Q: The target is a type I restriction modification DNA specificity domain-containing protein from Mycoplasmatota.

Target sequence: MNSKNIEDNFIIDGGGFVSKQEIKNNPGQYPVYSSQTSNNGKMGSINYYKYDGEFITWTTRGALAGSIFYRNEKFSVSNAGLLQAKDNQLSDVKFYYYVLKNSNLRTIMTIGSIPQFTVQMIKNINCIIPDNKEEQEQISNF

Starting minibinder: MSRYERLRARAERLEARGYPLQFFFALLPVLLARPDDEEARRLLRALRPLIRAVFELVEERGRENSPNFREAAADFEEVVRRNPDLREVVE

Modelled complex:
Amino acid sequence: MNSKNIEDNFIIDGGGFVSKQEIKNNPGQYPVYSSQTSNNGKMGSINYYKYDGEFITWTTRGALAGSIFYRNEKFSVSNAGLLQAKDNQLSDVKFYYYVLKNSNLRTIMTIGSIPQFTVQMIKNINCIIPDNKEEQEQISNF
Amino acid sequence: MSRYERLRARAERLEARGYPLQFFFALLPVLLARPDDEEARRLLRALRPLIRAVFELVEERGRENSPNFREAAADFEEVVRRNPDLREVVE
Repeated sequence: MNSKNIEDNFIIDGGGFVSKQEIKNNPGQYPVYSSQTSNNGKMGSINYYKYDGEFITWTTRGALAGSIFYRNEKFSVSNAGLLQAKDNQLSDVKFYYYVLKNSNLRTIMTIGSIPQFTVQMIKNINCIIPDNKEEQEQISNF
Repeated sequence: MSRYERLRARAERLEARGYPLQFFFALLPVLLARPDDEEARRLLRALRPLIRAVFELVEERGRENSPNFREAAADFEEVVRRNPDLREVVE
């Protein structure tokens, strides 16, 4: 069991922008996730995608900034952050999702009029988790 | 050796051997035997994100009804019931 830094274990990406007008003009099957928490973070569906696979997304601004979601699909984002494991044999993305979801991330946000959870803040998070994926998967030992 | 002392020694052996999930759940009977063990209480609080993640993963994998998990969950609930200040670890 060890303290593991997010920046050391994940490729961190963020931002991107997809307008509501662009969604209206290019309707399709691929979700666009934003910094909302309603509808599992989905603001609409568009006919293209930027990401494909296993990610954690987080809401970067708004009253519920710091909300964490697990994604394993083809999708795009609009003003949402992303984490992708650098090595998915060392880091179980779903395990990290549940750890981050329960880490009370809103308590580290800067006091201000609009809450934010920036890329710089996610870089500094440390998670206490089992040392490798095999130990992270040992839930069946219950 | 008392029941408490045996439980405490078992938890310490699991920690020293690098069995993090087993160690973390071995803290529950220690706290049931002596709820005022401040080191065990501090360790349990520090492991809150991990504890909650384990509970949610067990449920996602459909193992919430396994005998071992139900026993550990019941012990955990009893620890929280006797120690209301630890309630945040469950919730």

A: All structures and binding effects here come from computational prediction, not from laboratory measurement.

Q: The first trial is R52→E, in the binder's helix 3. Does binding get worse or better?

A: Much worse, the prediction says. The binder's R52 lies against the target's N102 and hydrogen-bonds to it, whereas the variant cannot be placed reliably on the target. Glutamate is shorter and reverses the charge, so it probably cannot stand in for arginine here.

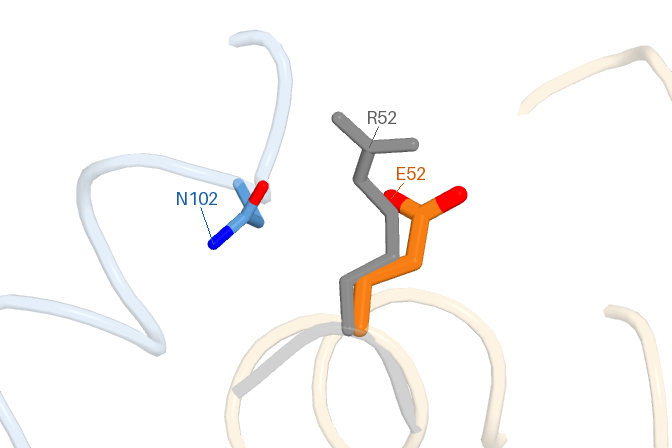
R52→E beside the target's N102, with the old side chain gray, the new one orange and target residues blue. Only one of the repeated predictions is pictured each time, with dashes for its possible hydrogen bonds; the text follows the consensus of the predictions, so the two can differ.

Q: Can E56→D, a turn further along that helix, out-bind the incumbent?

A: No, it is predicted to fall short. The binder's E56 rests on the target's Y98, forms a salt bridge with K101 and hydrogen-bonds to N102. With aspartate, no dependable complex emerges. The charge is the same but the side chain is a carbon shorter, which suggests that reach matters.

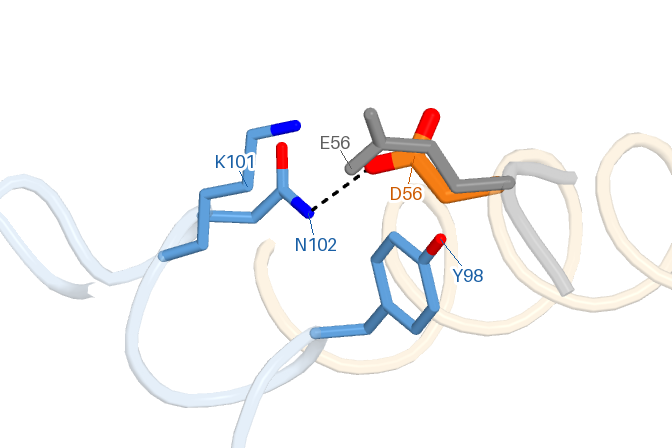
E56→D with the target's Y98, K101 and N102.

Q: Does A53→L, also in helix 3, improve binding?

A: No, it makes predicted binding worse. The binder's A53 sits against the target's Y98 and V99, and the leucine variant has no convincing bound arrangement. The helices probably approach too closely here for a larger side chain.

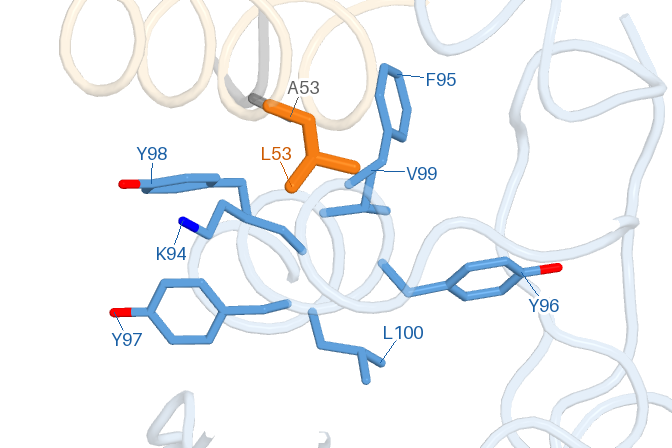
A53→L laid onto the earlier design's pose, near the target's F95, Y98 and V99.

Q: Is binding worse or better with L50→Y, in the same helix?

A: Much better, most likely. Leucine touches only the target's F95. Tyrosine keeps that contact, extends to the target's I128 and P130, and hydrogen-bonds to E135. The binder's Y19 and P20 gain contacts too. The ring seems to fill a hydrophobic space that leucine leaves partly empty. This variant becomes the incumbent.

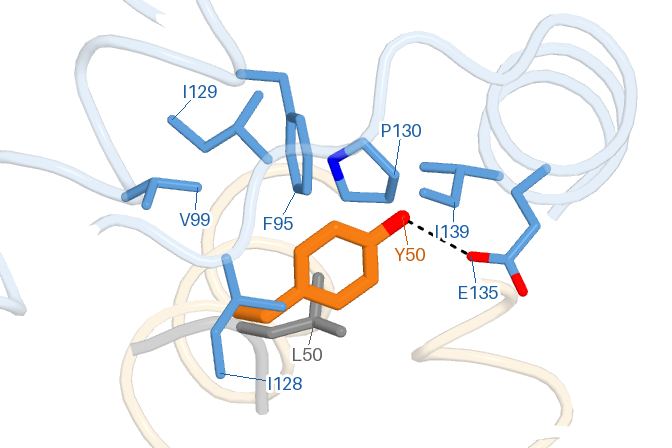
L50→Y among the target's F95, I128, P130 and E135.

Q: Can N68→Y, in helix 4, out-bind that new incumbent?

A: No, it falls far short in the prediction. The binder's N68 hydrogen-bonds to the backbone of the target's N141 and touches F142. Tyrosine exchanges these for packing and a hydrogen bond with the target's Q138, while the binder's L21 loses the target's Q138 and I139. The bulky ring may be disturbing a neighboring hydrophobic patch.

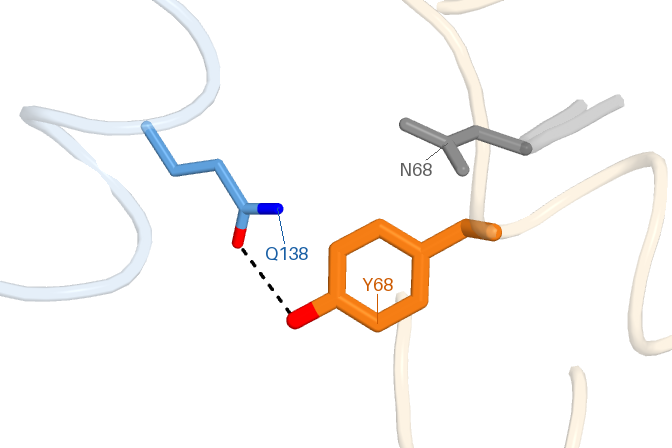
N68→Y beside the target's Q138, with the old binder laid onto the new pose.

Q: Does E60→Q, in helix 3, improve binding?

A: No, binding is expected to weaken. The binder's E60 packs against the target's K94 and Y98, with a salt bridge to the lysine and a hydrogen bond to the tyrosine. Glutamine retains only the packing on Y98. Since the two side chains are nearly the same shape, the missing negative charge is the likely cause.

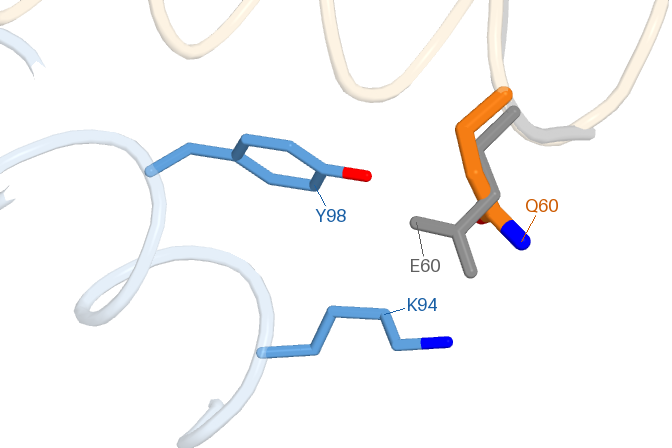
E60→Q with the target's K94 and Y98.

Q: Does L47→I, earlier in that helix, make binding worse or better?

A: Far worse, by the prediction. The binder's L47 only grazes the target's I128, while isoleucine packs against both M1 and I128. Further along, the binder's L57 loses the target's K94. These contacts do not explain so large a drop, though isoleucine's branch next to the backbone may suit the helix less well.

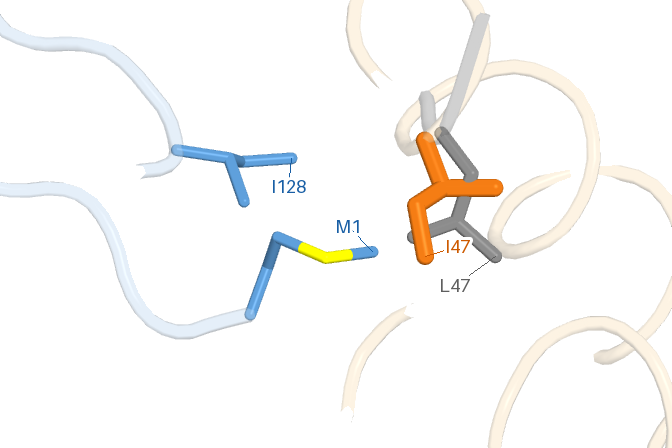
L47→I with the target's M1 and I128.

Q: Can a variant combining L21→A in helix 2 with R48→F, L57→Q and E60→A in helix 3 out-bind the incumbent?

A: No, it is predicted to fall well short, and its position on the target is uncertain. In the incumbent, L21 covers the target's E135, Q138, I139 and F142, and L57 covers K94, F95 and Y98. The binder's E60 pairs with the target's K94, while its R48 just brushes N102. Giving up hydrophobic packing and a salt bridge together is plausibly costly, but no single substitution can be blamed.

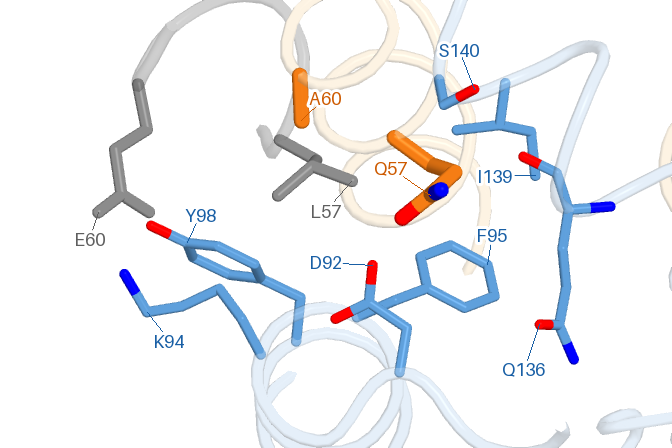
L57→Q and E60→A laid onto the earlier design's pose, near the target's K94, F95 and Y98.

Q: Does A53→I improve binding?

A: No, it makes computed binding much worse, again without a trustworthy complex. The incumbent's A53 nestles among the target's F95, Y98 and V99. Leucine and isoleucine both do poorly, so the likely problem is bulk, however hydrophobic the side chain.

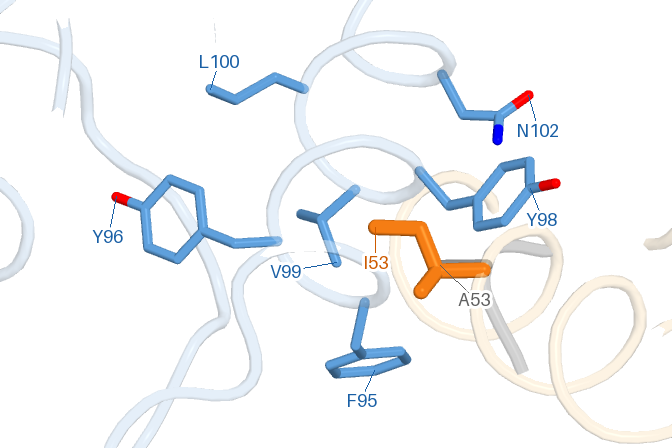
A53→I laid onto the earlier design's pose, near the target's F95, Y98 and V99.

Q: Which way does binding go with R48→V, in helix 3?

A: Sharply down, most likely. The binder's R48 has only a glancing contact with the target's N102, and valine has no consistent partner. The binder's Y19, L21 and Q22 also lose contact with the target's E135, though its P20 gains it. Valine favors helices less than arginine does and may shift the binder, but the lost local contact explains little.

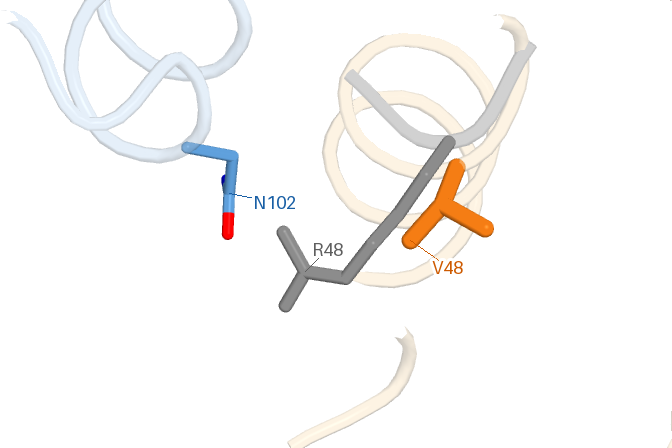
R48→V near the target's N102.

Q: Can P20→Y, in helix 2, out-bind the incumbent?

A: Yes, it is predicted to. Proline touches the target's I128. Tyrosine packs against both I128 and M1 and hydrogen-bonds to the backbone of the target's N2. Its own backbone also bonds to the target's E135, plausibly using the amide hydrogen that proline lacks. The binder's Y50 gains packing on the target's I129 and E135, although Y19 and L21 of the binder lose some. This becomes the incumbent, carrying both tyrosine substitutions.

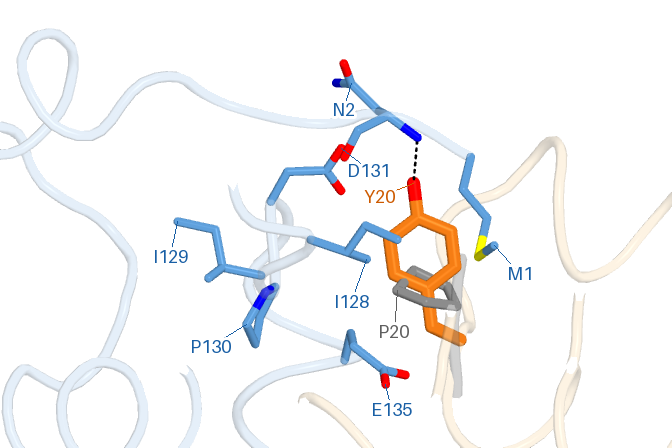
P20→Y with the target's M1, N2, I128 and E135.

Q: Does Y19→N, in the loop just before it, improve binding?

A: No, predicted binding is much worse. The binder's Y19 leans on the target's E134, while asparagine hardly reaches N132 and E135. The binder's R17 loses a backbone hydrogen bond to the target's N132, and its Y50 loses packing on E135 and I139. In this setting, the smaller side chain seems to leave the loop less well seated.

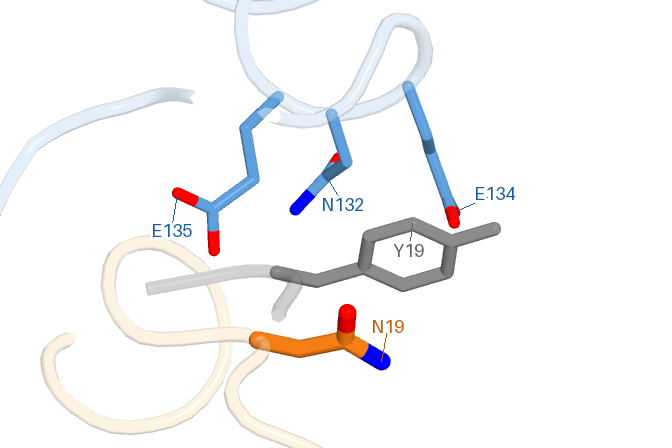
Y19→N near the target's N132, E134 and E135.

Q: Is binding worse or better with A72→L, in helix 4?

A: Considerably worse, most likely. The binder's A72 touches the target's F142, yet the larger leucine makes no lasting contact. The binder's Y50 also loses packing on the target's I129 and E135. Leucine may be too big for this spot, shifting the helices around it.

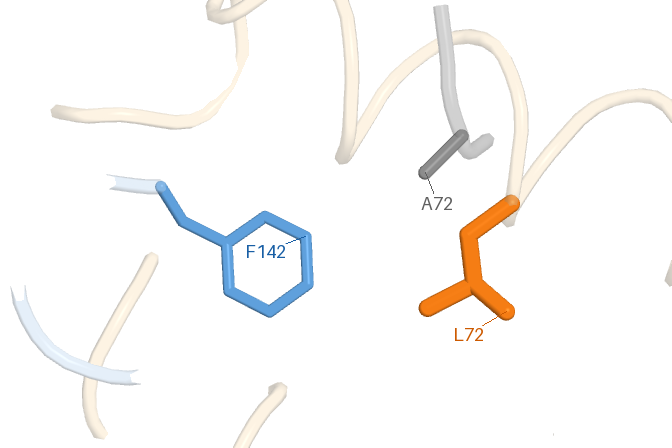
A72→L near the target's F142.

Q: Can R63→E, in the loop between helices 3 and 4, out-bind the incumbent?

A: No, it is expected to fall far short. The binder's R63 hydrogen-bonds to the backbone of the target's N141 and F142, at the end of the chain. Glutamate holds no steady contact, and the binder's Y50 again loses packing. Arginine can donate hydrogen bonds to backbone oxygens and glutamate's carboxylate cannot, which probably accounts for the loss.

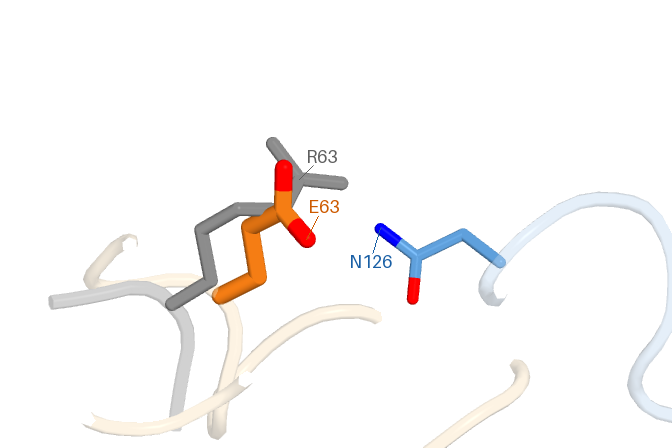
R63→E with the target's N126, the old binder laid onto the new pose.

Q: Does combining Y19→N with P29→Q in helix 2 and L43→F and V58→A in helix 3 improve binding?

A: Yes, according to the prediction. The binder's N19 now hydrogen-bonds to the target's Q138, and its F43 packs against the target's M1, which leucine only skims. The binder's A58 keeps valine's contact with the target's F142, while neither proline nor glutamine at 29 engages the target. Elsewhere, the binder's F55 reaches the target's F142 as its L21 lets go, and its R61 forms a salt bridge with the target's D92.

Y19→N alone is strongly unfavorable, so its effect evidently depends on its companions, and none can be credited individually. All four substitutions enter the incumbent.

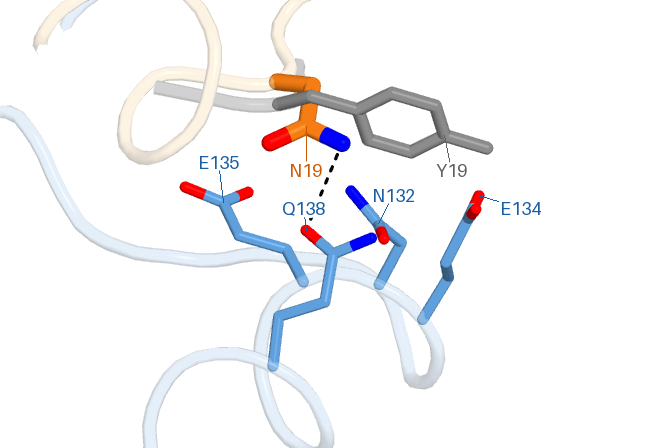
Y19→N with the target's N132, E134, E135 and Q138.

Q: With F55→W and E56→F in helix 3, plus N68→E and F69→A in helix 4, is binding worse or better?

A: Much worse, most likely. The binder's F56 still lies on the target's Y98 but cannot make glutamate's hydrogen bond to N102. The binder's W55 and A69 still touch the target's F142, while its E68 and A58 no longer do. The binder's R61 also loses its salt bridge. Lost polar contacts and a reshaped cradle for the target's F142 could both contribute, and this trial cannot separate them.

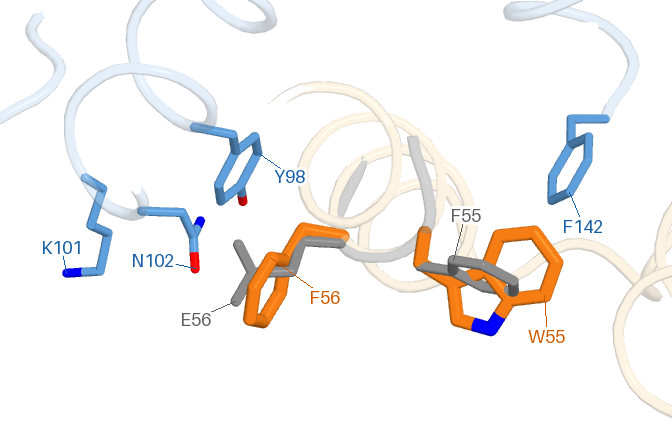
E56→F and F55→W with the target's Y98, K101, N102 and F142.

Q: Can E15→R in helix 1, together with R52→K, F55→L and E60→D in helix 3, out-bind the incumbent?

A: No, it falls a long way short in the prediction. The binder's R15 touches the target's M1 but lacks glutamate's hydrogen bond to that residue's backbone. Its K52 keeps the packing on the target's N102, whereas its L55 scarcely meets F142. The binder's D60 preserves the salt bridge to the target's K94 and the hydrogen bond to Y98, but stops packing against K94. Several small losses may add up, with no one cause isolated.

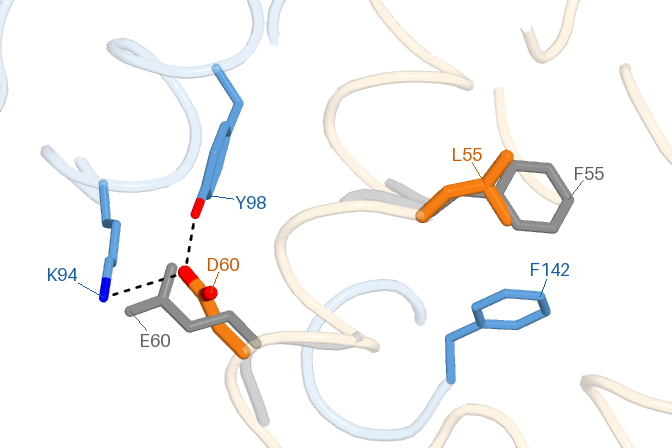
E60→D and F55→L with the target's K94, Y98 and F142.

Q: Do F43→K and Y50→F in helix 3, with E71→R and F76→L in helix 4, improve binding?

A: No, the predicted effect is roughly neutral, so the incumbent stays. The binder's K43 still packs against the target's M1, and its positions 71 and 76 have no stable target contact before or after. The binder's F50 keeps the target's F95, I128 and I129, trades P130 for I139, and lacks the hydrogen bond to E135. This suggests that the ring matters more than the hydroxyl, although the other substitutions could be compensating.

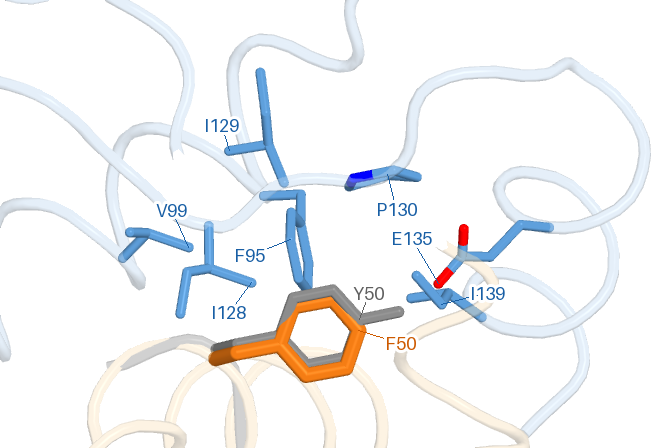
Y50→F among the target's F95, I128, I129, P130, E135 and I139.

Q: Does A72→T make binding worse or better?

A: Most likely neither, and the incumbent is kept. Threonine touches the target's F142 just as alanine does. Taken with the leucine result, this suggests room for a modest increase in size but little more.

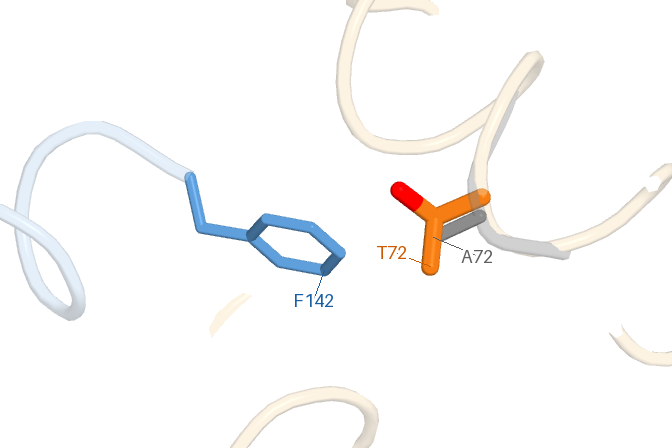
A72→T beside the target's F142.

Q: Which design is best overall?

A: The one carrying L50→Y, P20→Y, Y19→N, P29→Q, L43→F and V58→A. It is predicted to bind far better than the starting design, and its interface is modelled with confidence.

Final sequence: MSRYERLRARAERLEARGNYLQFFFALLQVLLARPDDEEARRFLRALRPYIRAVFELAEERGRENSPNFREAAADFEEVVRRNPDLREVVE

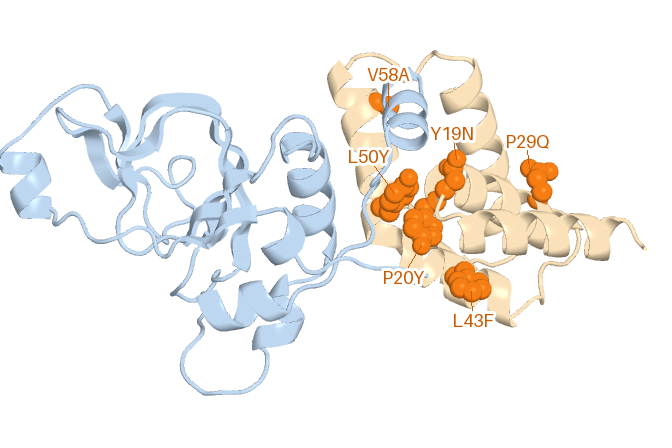
The final complex, with the target pale blue, the binder pale orange and side chains that differ from the start shown as orange spheres.

Q: What does this target want from a binder?

A: The predictions favor aromatic rings at binder positions 50 and 20. The first fills the space by the target's F95, I128 and P130, and the second covers the target's M1 and I128 while offering hydrogen bonds. The best design also keeps leucines at 21, 47 and 57, and a small alanine at 53 against the target's F95, Y98 and V99. It surrounds the target's F142 with its own F25, V54, F55, A58, N68, F69 and A72.

Around this hydrophobic core, the predictions favor long, charged binder side chains: glutamate at 56 for the target's Y98 and N102, glutamate at 60 for K94 and Y98, arginine at 48 and 52 near N102, and arginine at 63 for the backbone at the target's chain end.

They disfavor bulk at binder positions 53, 68 and 72, charge reversal at 52 or 63, a shorter acid at 56, a neutral amide at 60, isoleucine at 47 and valine at 48. Asparagine at 19 is favored only alongside its accompanying substitutions, so that position should be judged together with the rest of the design.